# Mutating an antibody Fv against a cupin barrel

The surface this antibody covers on its target, a bacterial Cupin 2 conserved barrel domain protein, is a set of strands bordered by loops. Hydrophobic side chains lie among charged ones, with VH reaching across strands and loops and VL settling beside it.

Target: MQLQTGNLFSFEGTRGVDERIDMLVTGRHVNVERIVSMGHASPEGFWYDDSRAEWVVLLSGAAALEFEEDSMLHDMSPGDYVLIEPHCRHRVAWTHAEEPTVWLAIYCER

Starting design: VH: QVQLQQSGPRLVRPSQTLSLTCAISGDSDPNKRFSVSWIRQSPSRGLEWLGRTVVYYYISNDYAVSVKSRITVNPDTSRNQFTLQLNSVTPEDTALYYCARSDGKGYRVRPSDFQYWGQGTLVTVSS VL: QSALTQPASVSGSPGQSITISCTGTSSDVSNLLNVNWYQQHPDKAPKVLLYEVYNRASGVSSRFSGSKSGNTASLTISGLQAEDQADYHCSSDLNDTQAVFGGGTKLTVL

Folding the sequences together gives this model.
């Protein structure tokens, strides 16, 4: 019997201009990823548009999300989560510039 | 709709530089994050990933450890072309060379996803 | 040596099901969180069949399915047909920037 264990706050360094993204679970209908950002943000005009639903929680750091259908930024602190429905266009407005922001994202097909 | 067309010489002498170009057409989303990889195939080694260029609002390159000292990928995003250069070739570099593209899923482009492939270019390294 | 091991050849008769394995041979590819499968007919470029272990690429028949258990991912072809005769390759992520291929499997349809 082999246990797959880890710590979401344990990661080796940063990736410079790109976020660190590690797959944690790959299932038939569910994927789980840990994302580590440090001052990263979506470029102007870029919107994520995924056919899967996404449940994402901020575990440490700070960030804000922007949704194309909403004129206000959605600030996130540790413990905050968002359920993003399929094809709900969104972007990362900003992430904390001086400390890592750790996210856990769960992607589901319905 | 995305199509990859390869070009370049098919015969290269040992110690010279192998240079191949991958031209991409049919890309309708200028803001789409994607990568272009170079992959080669030989009877003795099968498919071997050599490196990639990731294109976003920035450009970055990643190279396989086995060729890192000899390889360069040169993006020309204005012409949507990506050029492989492999220096100091030997007969062991004789192979069928492919370029392949992967479009990002969300904001991520995974290194081993190859959605679109070029037609292949057989390169022989011999005197 | 590739970090992914595939059997060199597999054979089956029309109408049968066959399975091609892809086994991680180093700690770098353990768990096989991202595994992709490609079909390659003679003198043709590879064509993606499956991505992220389970998902069929657009236009790929439901006769092709993916699975994984431990350090082995599998491609299963049900209802084997003559046109399935080809080489089959797997790929996986060595890390978030590097890729690896298995050695390939020649499928013969008897």
């Amino acid at each position: 019997m082999q246990l797959q264990t880890g710590n979401l706050f344990s990661f080796e360094g940063t990736r410079g201009v790109d976020e660190r993204i590690d797959m944690l679970v790959t299932g038939r209908h569910v994927n789980v990823e840990r994302i580590v950002s440090m001052g990263h943000a979506s470029p102007e005009g870029f919107w994520y548009d995924d056919s899967r639903a996404e449940w994402v929680v901020l575990l440490s750091g700070a960030a804000a999300l922007e949704f194309e259908e909403d004129s206000m930024l959605h600030d996130m602190s540790p413990g905050d989560y968002v359920l993003i429905e399929p094809h709900c266009r969104h972007r990362v407005a900003w992430t904390h510039a001086e400390e890592p922001t750790v996210w856990l994202a769960i992607y589901c097909e319905r | 709709q995305v199509q990859l067309q390869q070009s370049g010489p098919r015969l290269v002498r040992p110690s010279q530089t192998l240079s191949l170009t991958c031209a991409i057409s049919g890309d309708s989303d200028p803001n789409k994050r994607f990568s272009v990889s170079w992959i080669r195939q030989s009877p003795s080694r099968g498919l071997e990933w050599l490196g990639r260029t990731v294109v976003y609002y920035y450009i970055s390159n990643d190279y396989a450890v086995s060729v890192k000292s000899r390889i360069t990928v040169n993006p020309d995003t204005s012409r949507n072309q990506f050029t492989l250069q492999l220096n100091s070739v030997t007969p062991e570099d004789t192979a069928l060379y492919y370029c392949a593209r992967s479009d990002g899923k969300g904001y991520r482009v995974r290194p081993s996803d190859f959605q679109y492939w070029g037609q292949g270019t057989l390169v022989t390294v011999s005197s | 040596q590739s970090a992914l091991t595939q059997p060199a050849s597999v054979s089956g008769s029309p109408g049968q099901s066959i399975t091609i394995s892809c086994t991680g041979t180093s700690s770098d590819v353990s768990n096989l969180l991202n595994v992709n499968w490609y079909q390659q007919h003679p003198d043709k470029a590879p064509k993606v069949l499956l991505y992220e272990v389970y998902n069929r690429a657009s236009g790929v028949s439901s006769r092709f399915s993916g699975s994984k258990s431990g350090n082995t991912a599998s491609l299963t072809i049900s209802g084997l047909q003559a046109e399935d005769q080809a080489d089959y390759h797997c790929s996986s992520d060595l890390n978030d920037t590097q890729a690896v291929f298995g050695g390939g499997t020649k499928l013969t349809v008897l």

Numbering is sequential along each chain rather than by an antibody scheme. All structures and outcomes here are computed, not measured. Each round mutates the incumbent, the best design so far.

## Round 1: threonine in place of VL Tyr54, proline in place of VL Asp93

Given these mutations, the variant is expected to fall far short of the incumbent in binding. In CDR-L2, Tyr54 rests against target Thr26, Gly27 and Arg28, while Asp93 in CDR-L3 has no consistent partner. The variant cannot be placed reliably on the target, and either mutation could be responsible.

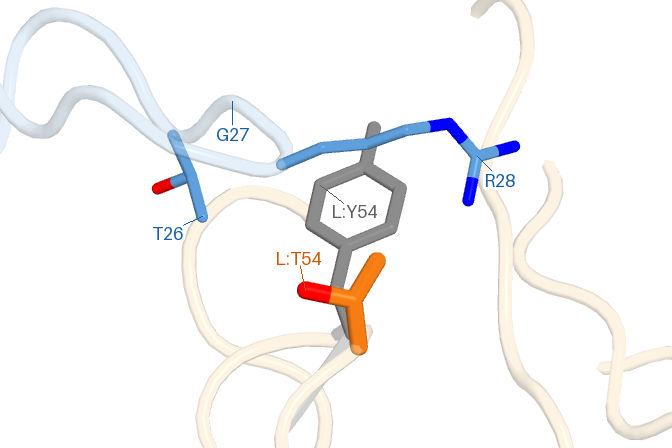
Threonine (orange) in place of VL Tyr54 (gray), overlaid on the earlier pose beside target Thr26, Gly27 and Arg28 (blue). Throughout, dashed lines are the polar contacts of just the one model drawn; the description keeps to bonds found in a majority of the models.

## Round 2: phenylalanine in place of VH Tyr107

For predicted binding, phenylalanine here is strongly detrimental. The CDR-H3 tyrosine lies against target Ile21, Ile35 and Tyr48, and without its hydroxyl no convincing complex emerges. A polar tip may therefore matter, although these packing contacts do not show why.

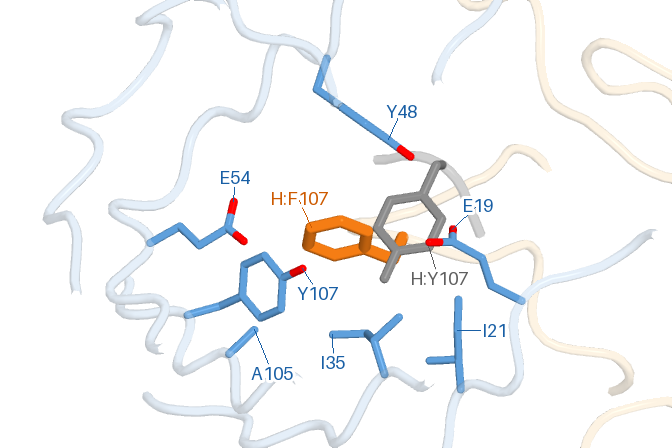
Phenylalanine in place of VH Tyr107, near target Ile21, Ile35 and Tyr48.

## Round 3: arginine in place of VH Lys105

With arginine, the modelled antibody appears to bind more tightly. Both side chains press against target Arg52 despite sharing its charge, but arginine adds a salt bridge from CDR-H3 to target Glu109, which plausibly offsets the repulsion. The mutation is carried forward.

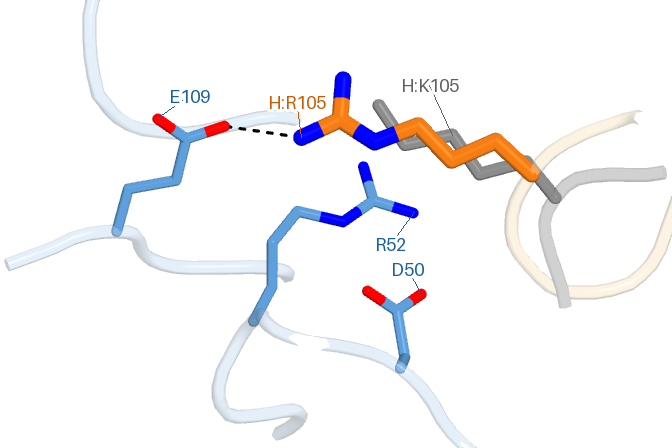
Arginine in place of VH Lys105, with target Asp50, Arg52 and Glu109.

## Round 4: tryptophan in place of VL Leu33

Given tryptophan, binding is expected to be much weaker than the incumbent's. Like leucine, it covers target Met23, Leu24 and Val25 from CDR-L1 and keeps a backbone hydrogen bond to target Thr26. Neighbouring VL Asn34, however, loses touch with Met23. The bulky ring may disturb the loop, but the contacts hardly explain so large a penalty.

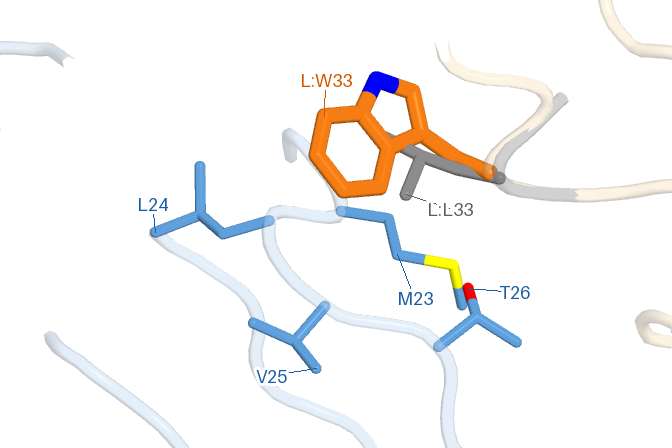
Tryptophan in place of VL Leu33, along target Met23 to Thr26.

## Round 5: leucine in place of VL Tyr54

Leucine at this position is predicted to be highly detrimental to binding. Where tyrosine lay along target Thr26 to Arg28, the variant has no dependable bound arrangement. Hydrophobicity alone seems insufficient, and this turn may need the flat ring or its hydroxyl.

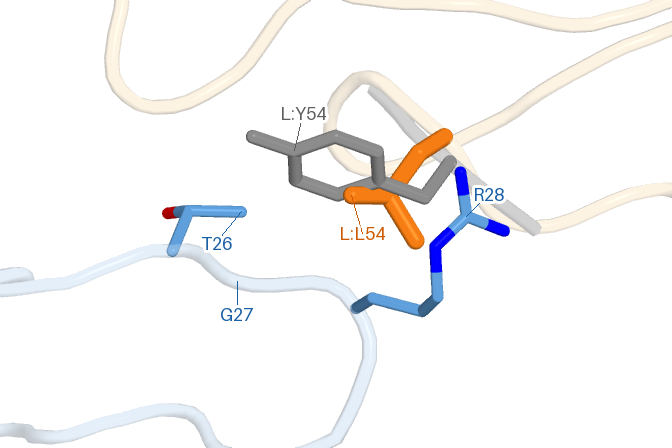
Leucine in place of VL Tyr54, beside target Thr26, Gly27 and Arg28.

## Round 6: leucine in place of VH Tyr107, lysine in place of VL Leu33

With both mutations, the antibody is predicted to bind far less tightly. In the current incumbent, VH Tyr107 meets target Ile35, Tyr48, Glu54 and Tyr107, and hydrogen bonds to target Glu54 and His90. Leucine cannot make those bonds, while lysine would bring charge to the hydrophobic patch under VL Leu33. The variant's placement is uncertain, and the two effects cannot be separated.

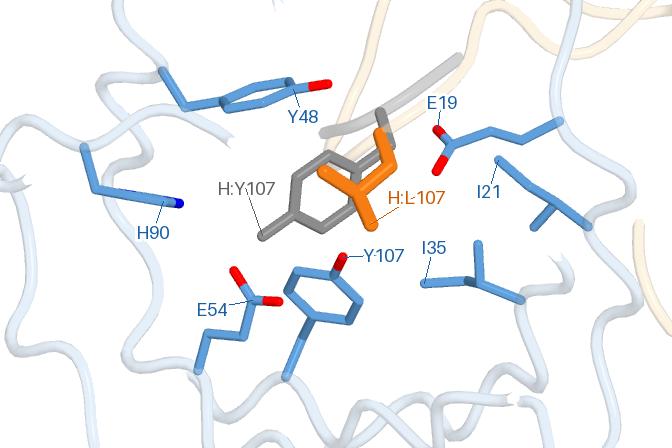
Leucine in place of VH Tyr107, near target Ile35, Tyr48, Glu54 and His90.

## Round 7: threonine in place of VL Glu52

Given threonine, the variant is expected to trail the incumbent in binding. The CDR-L2 glutamate hydrogen bonds to target Asn31, whereas threonine, probably too short, only grazes target Met23, Thr26 and Asn31. VH Arg108 also loses its hydrogen bond to the backbone of target Ile21.

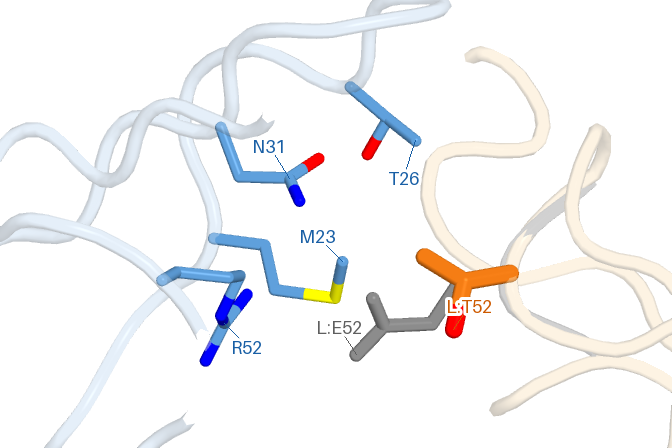
Threonine in place of VL Glu52, with target Met23, Thr26 and Asn31.

## Round 8: arginine in place of VH Tyr107, glutamine in place of VL Asp96

For predicted binding, this pair is beneficial. Arginine gives up tyrosine's hydrogen bonds but stays against target Ile35 and Tyr48 and forms a salt bridge with target Glu19. In CDR-L3, glutamine removes a negative charge close to target Asp22, and hydrogen bonds to that residue and the backbone of target Ile21. Either change could account for the gain, and both are carried forward.

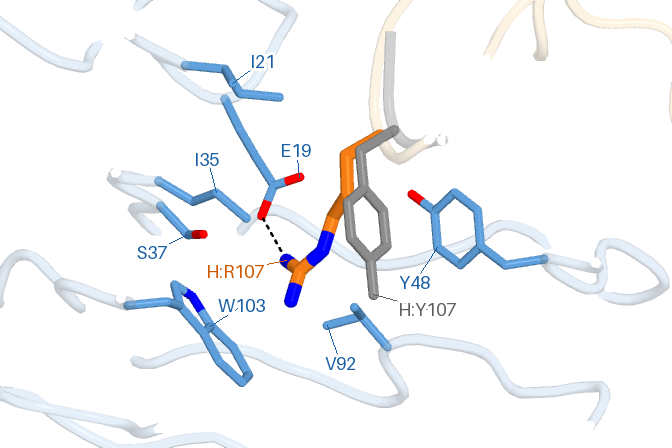
Arginine in place of VH Tyr107, among target Glu19, Ile35, Tyr48, Val92 and Trp103.

## Round 9: serine in place of VH Tyr56

With serine, the antibody appears in the model to bind more tightly. The CDR-H2 tyrosine leans on target Pro43 and Phe46, while serine merely brushes Phe46. However, VH Arg33 now settles against target Phe46 and Tyr48, and VH Tyr57 hydrogen bonds to the backbone of target Ala41. Removing the ring probably makes room for these neighbours. This variant becomes the incumbent.

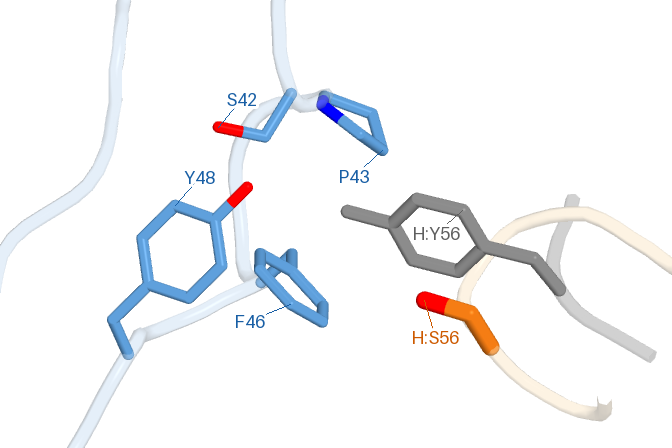
Serine in place of VH Tyr56, near target Pro43, Phe46 and Tyr48.

## Round 10: tryptophan in place of VH Tyr58

Given tryptophan here, the variant is expected to fall short of the incumbent in binding. Tyrosine touches and hydrogen bonds to target Asp18, whereas tryptophan lies against target Val17. VH Tyr57 trades its bond to target Ala41 for one to Tyr48, and VH Asn31 reaches target Phe46. The new contacts apparently do not repay the losses.

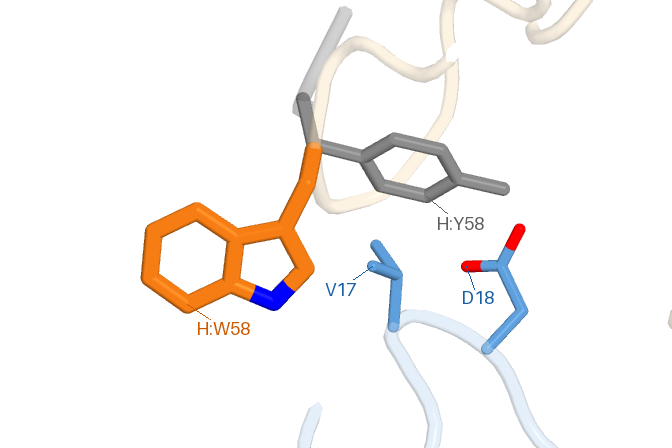
Tryptophan in place of VH Tyr58, beside target Val17 and Asp18.

## Round 11: serine in place of VH Arg107, leucine in place of VH Arg110

For computed binding, these CDR-H3 mutations are severely detrimental. Arg107 pairs with target Glu19 and by now contacts target Ile35, Tyr48, Val92 and Trp103; serine offers only a hydrogen bond to target Glu33. Leucine retains Arg110's contact with target Met23 but not its salt bridge to Glu33. VH Arg108 takes over that bridge and loses its bond to target Ile21. Emptying the site around Arg107 is a likely cost, though neither mutation is tested alone.

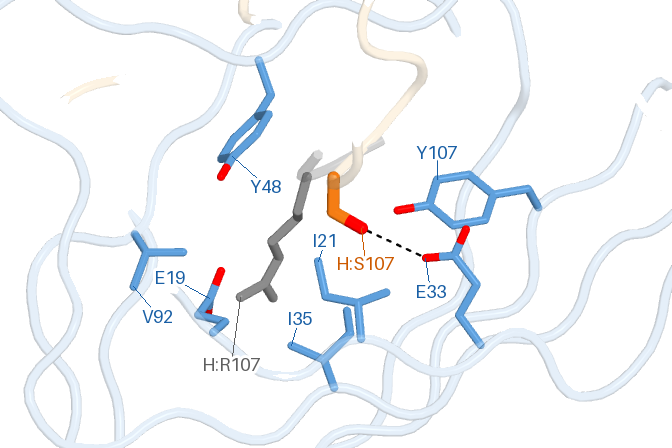
Serine in place of VH Arg107, with target Glu19, Glu33, Ile35 and Tyr48.

## Round 12: leucine in place of both VH Tyr57 and VH Arg110

With the two leucines, the antibody is predicted to bind less tightly. Tyr57 bonds to target Ala41 and rests on Ser42, Pro43 and Phe46, a loop that leucine only skims. VH Arg108 again replaces Arg110 at target Glu33 and loses its Ile21 bond, while VH Tyr58 loses its bond to target Asp18. Both mutations may contribute.

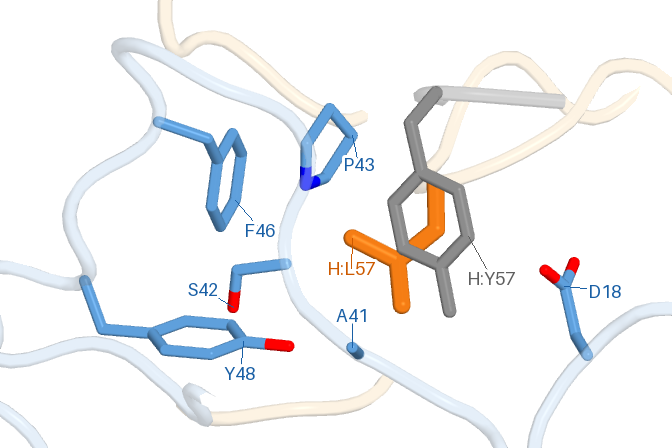
Leucine in place of VH Tyr57, with the earlier binder overlaid on the new pose near target Ala41, Ser42, Pro43 and Phe46.

## Round 13: tryptophan in place of VH Arg33

Given tryptophan in CDR-H1, the variant is expected to bind less well than the incumbent. It contacts target Phe46 and Tyr48 as arginine does, but VH Tyr57 loses its Ala41 bond and Phe46 contact, and VH Arg107 leaves target Val92. The rigid ring seems to fit at its neighbours' expense.

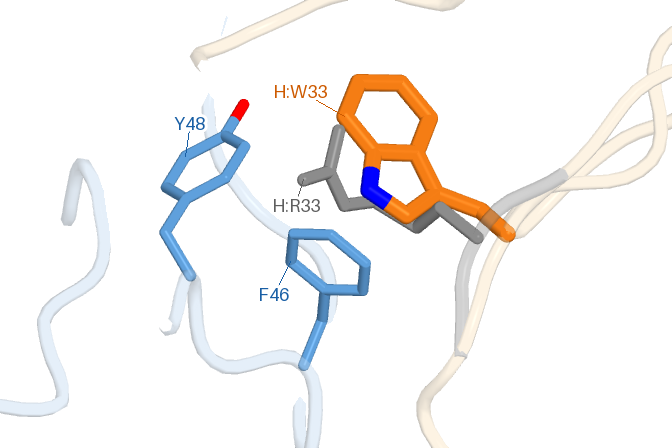
Tryptophan in place of VH Arg33, beside target Phe46 and Tyr48.

## Round 14: glycine in place of VH Arg33

For predicted binding, glycine is strongly detrimental. Arginine's packing against target Phe46 and Tyr48 disappears with nothing to replace it. VH Tyr57 loses its Ala41 bond and Ser42 contact, and VH Arg107 shifts from target Val92 toward Glu19. Lost packing and a more flexible loop could both contribute.

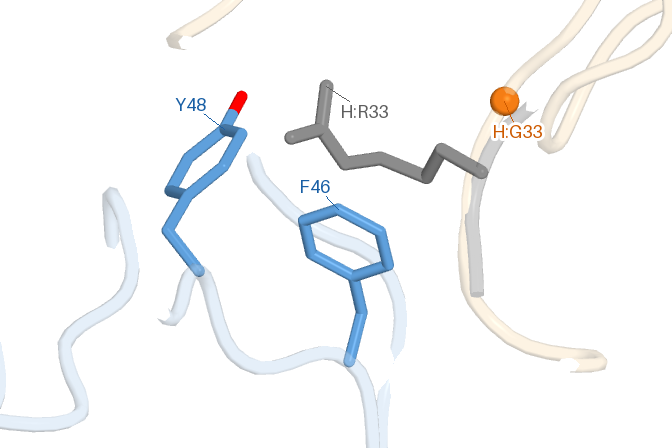
Glycine in place of VH Arg33, beside target Phe46 and Tyr48.

## Round 15: serine in place of VH Tyr57

With serine here, the modelled antibody appears to bind less tightly. Of tyrosine's contacts with target Ala41, Ser42, Pro43 and Phe46, only Pro43 remains, and VH Arg107 again trades packing at target Val92 for Glu19. Serine has a hydroxyl but presumably lacks the reach to span this loop.

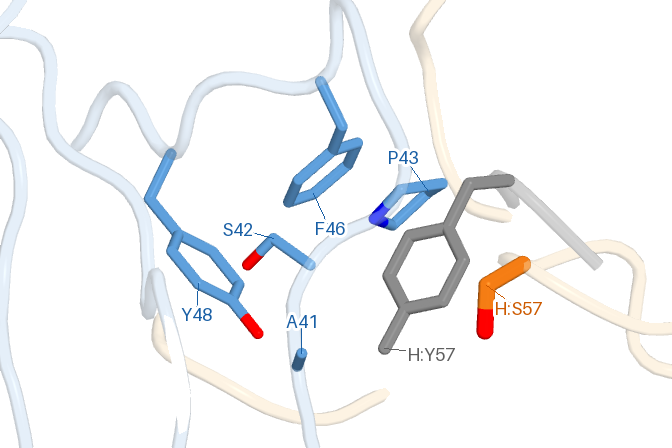
Serine in place of VH Tyr57, near target Ala41, Ser42, Pro43 and Phe46.

## What the target asks of a binder

The best design is the round 9 variant, carrying VH Ser56, Arg105 and Arg107 with VL Gln96. It is predicted to bind far better than the start, through a confidently modelled interface.

Final design: VH: QVQLQQSGPRLVRPSQTLSLTCAISGDSDPNKRFSVSWIRQSPSRGLEWLGRTVVSYYISNDYAVSVKSRITVNPDTSRNQFTLQLNSVTPEDTALYYCARSDGRGRRVRPSDFQYWGQGTLVTVSS VL: QSALTQPASVSGSPGQSITISCTGTSSDVSNLLNVNWYQQHPDKAPKVLLYEVYNRASGVSSRFSGSKSGNTASLTISGLQAEDQADYHCSSDLNQTQAVFGGGTKLTVL

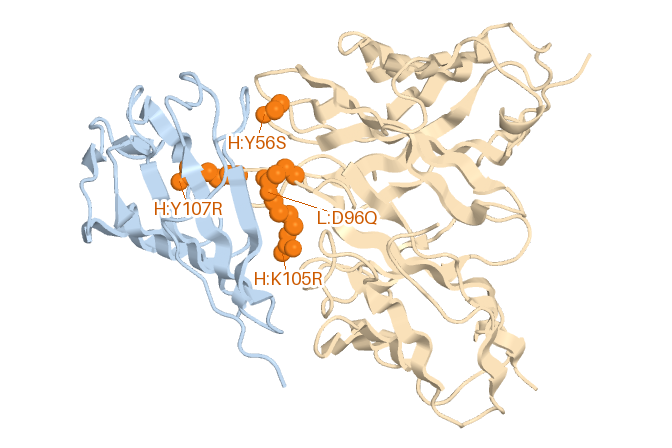
The whole final complex, with the target pale blue, the binder pale orange and side chains that differ from the start as orange spheres.

In CDR-H3, the predictions favor long, positively charged side chains: VH Arg105, Arg107 and Arg110 pair with target Glu109, Glu19 and Glu33, respectively. Only Arg105 is tested in isolation, but position 107 seems to need both substantial packing and a polar tip. Against the target's loops, the models prefer arginine at VH 33 and tyrosines at VH 57 and 58, with a small residue at VH 56 leaving them room.

In VL, the predictions favor Leu33 on the hydrophobic strand, Tyr54 over the adjoining turn and Glu52 within reach of target Asn31. Neutral, hydrogen-bonding Gln96 appears to suit target Asp22. They discourage tryptophan at VL 33, VH 33 or VH 58, a purely hydrophobic residue at VH 107, and shorter side chains at VH 33, VH 57, VL 52 or VL 54.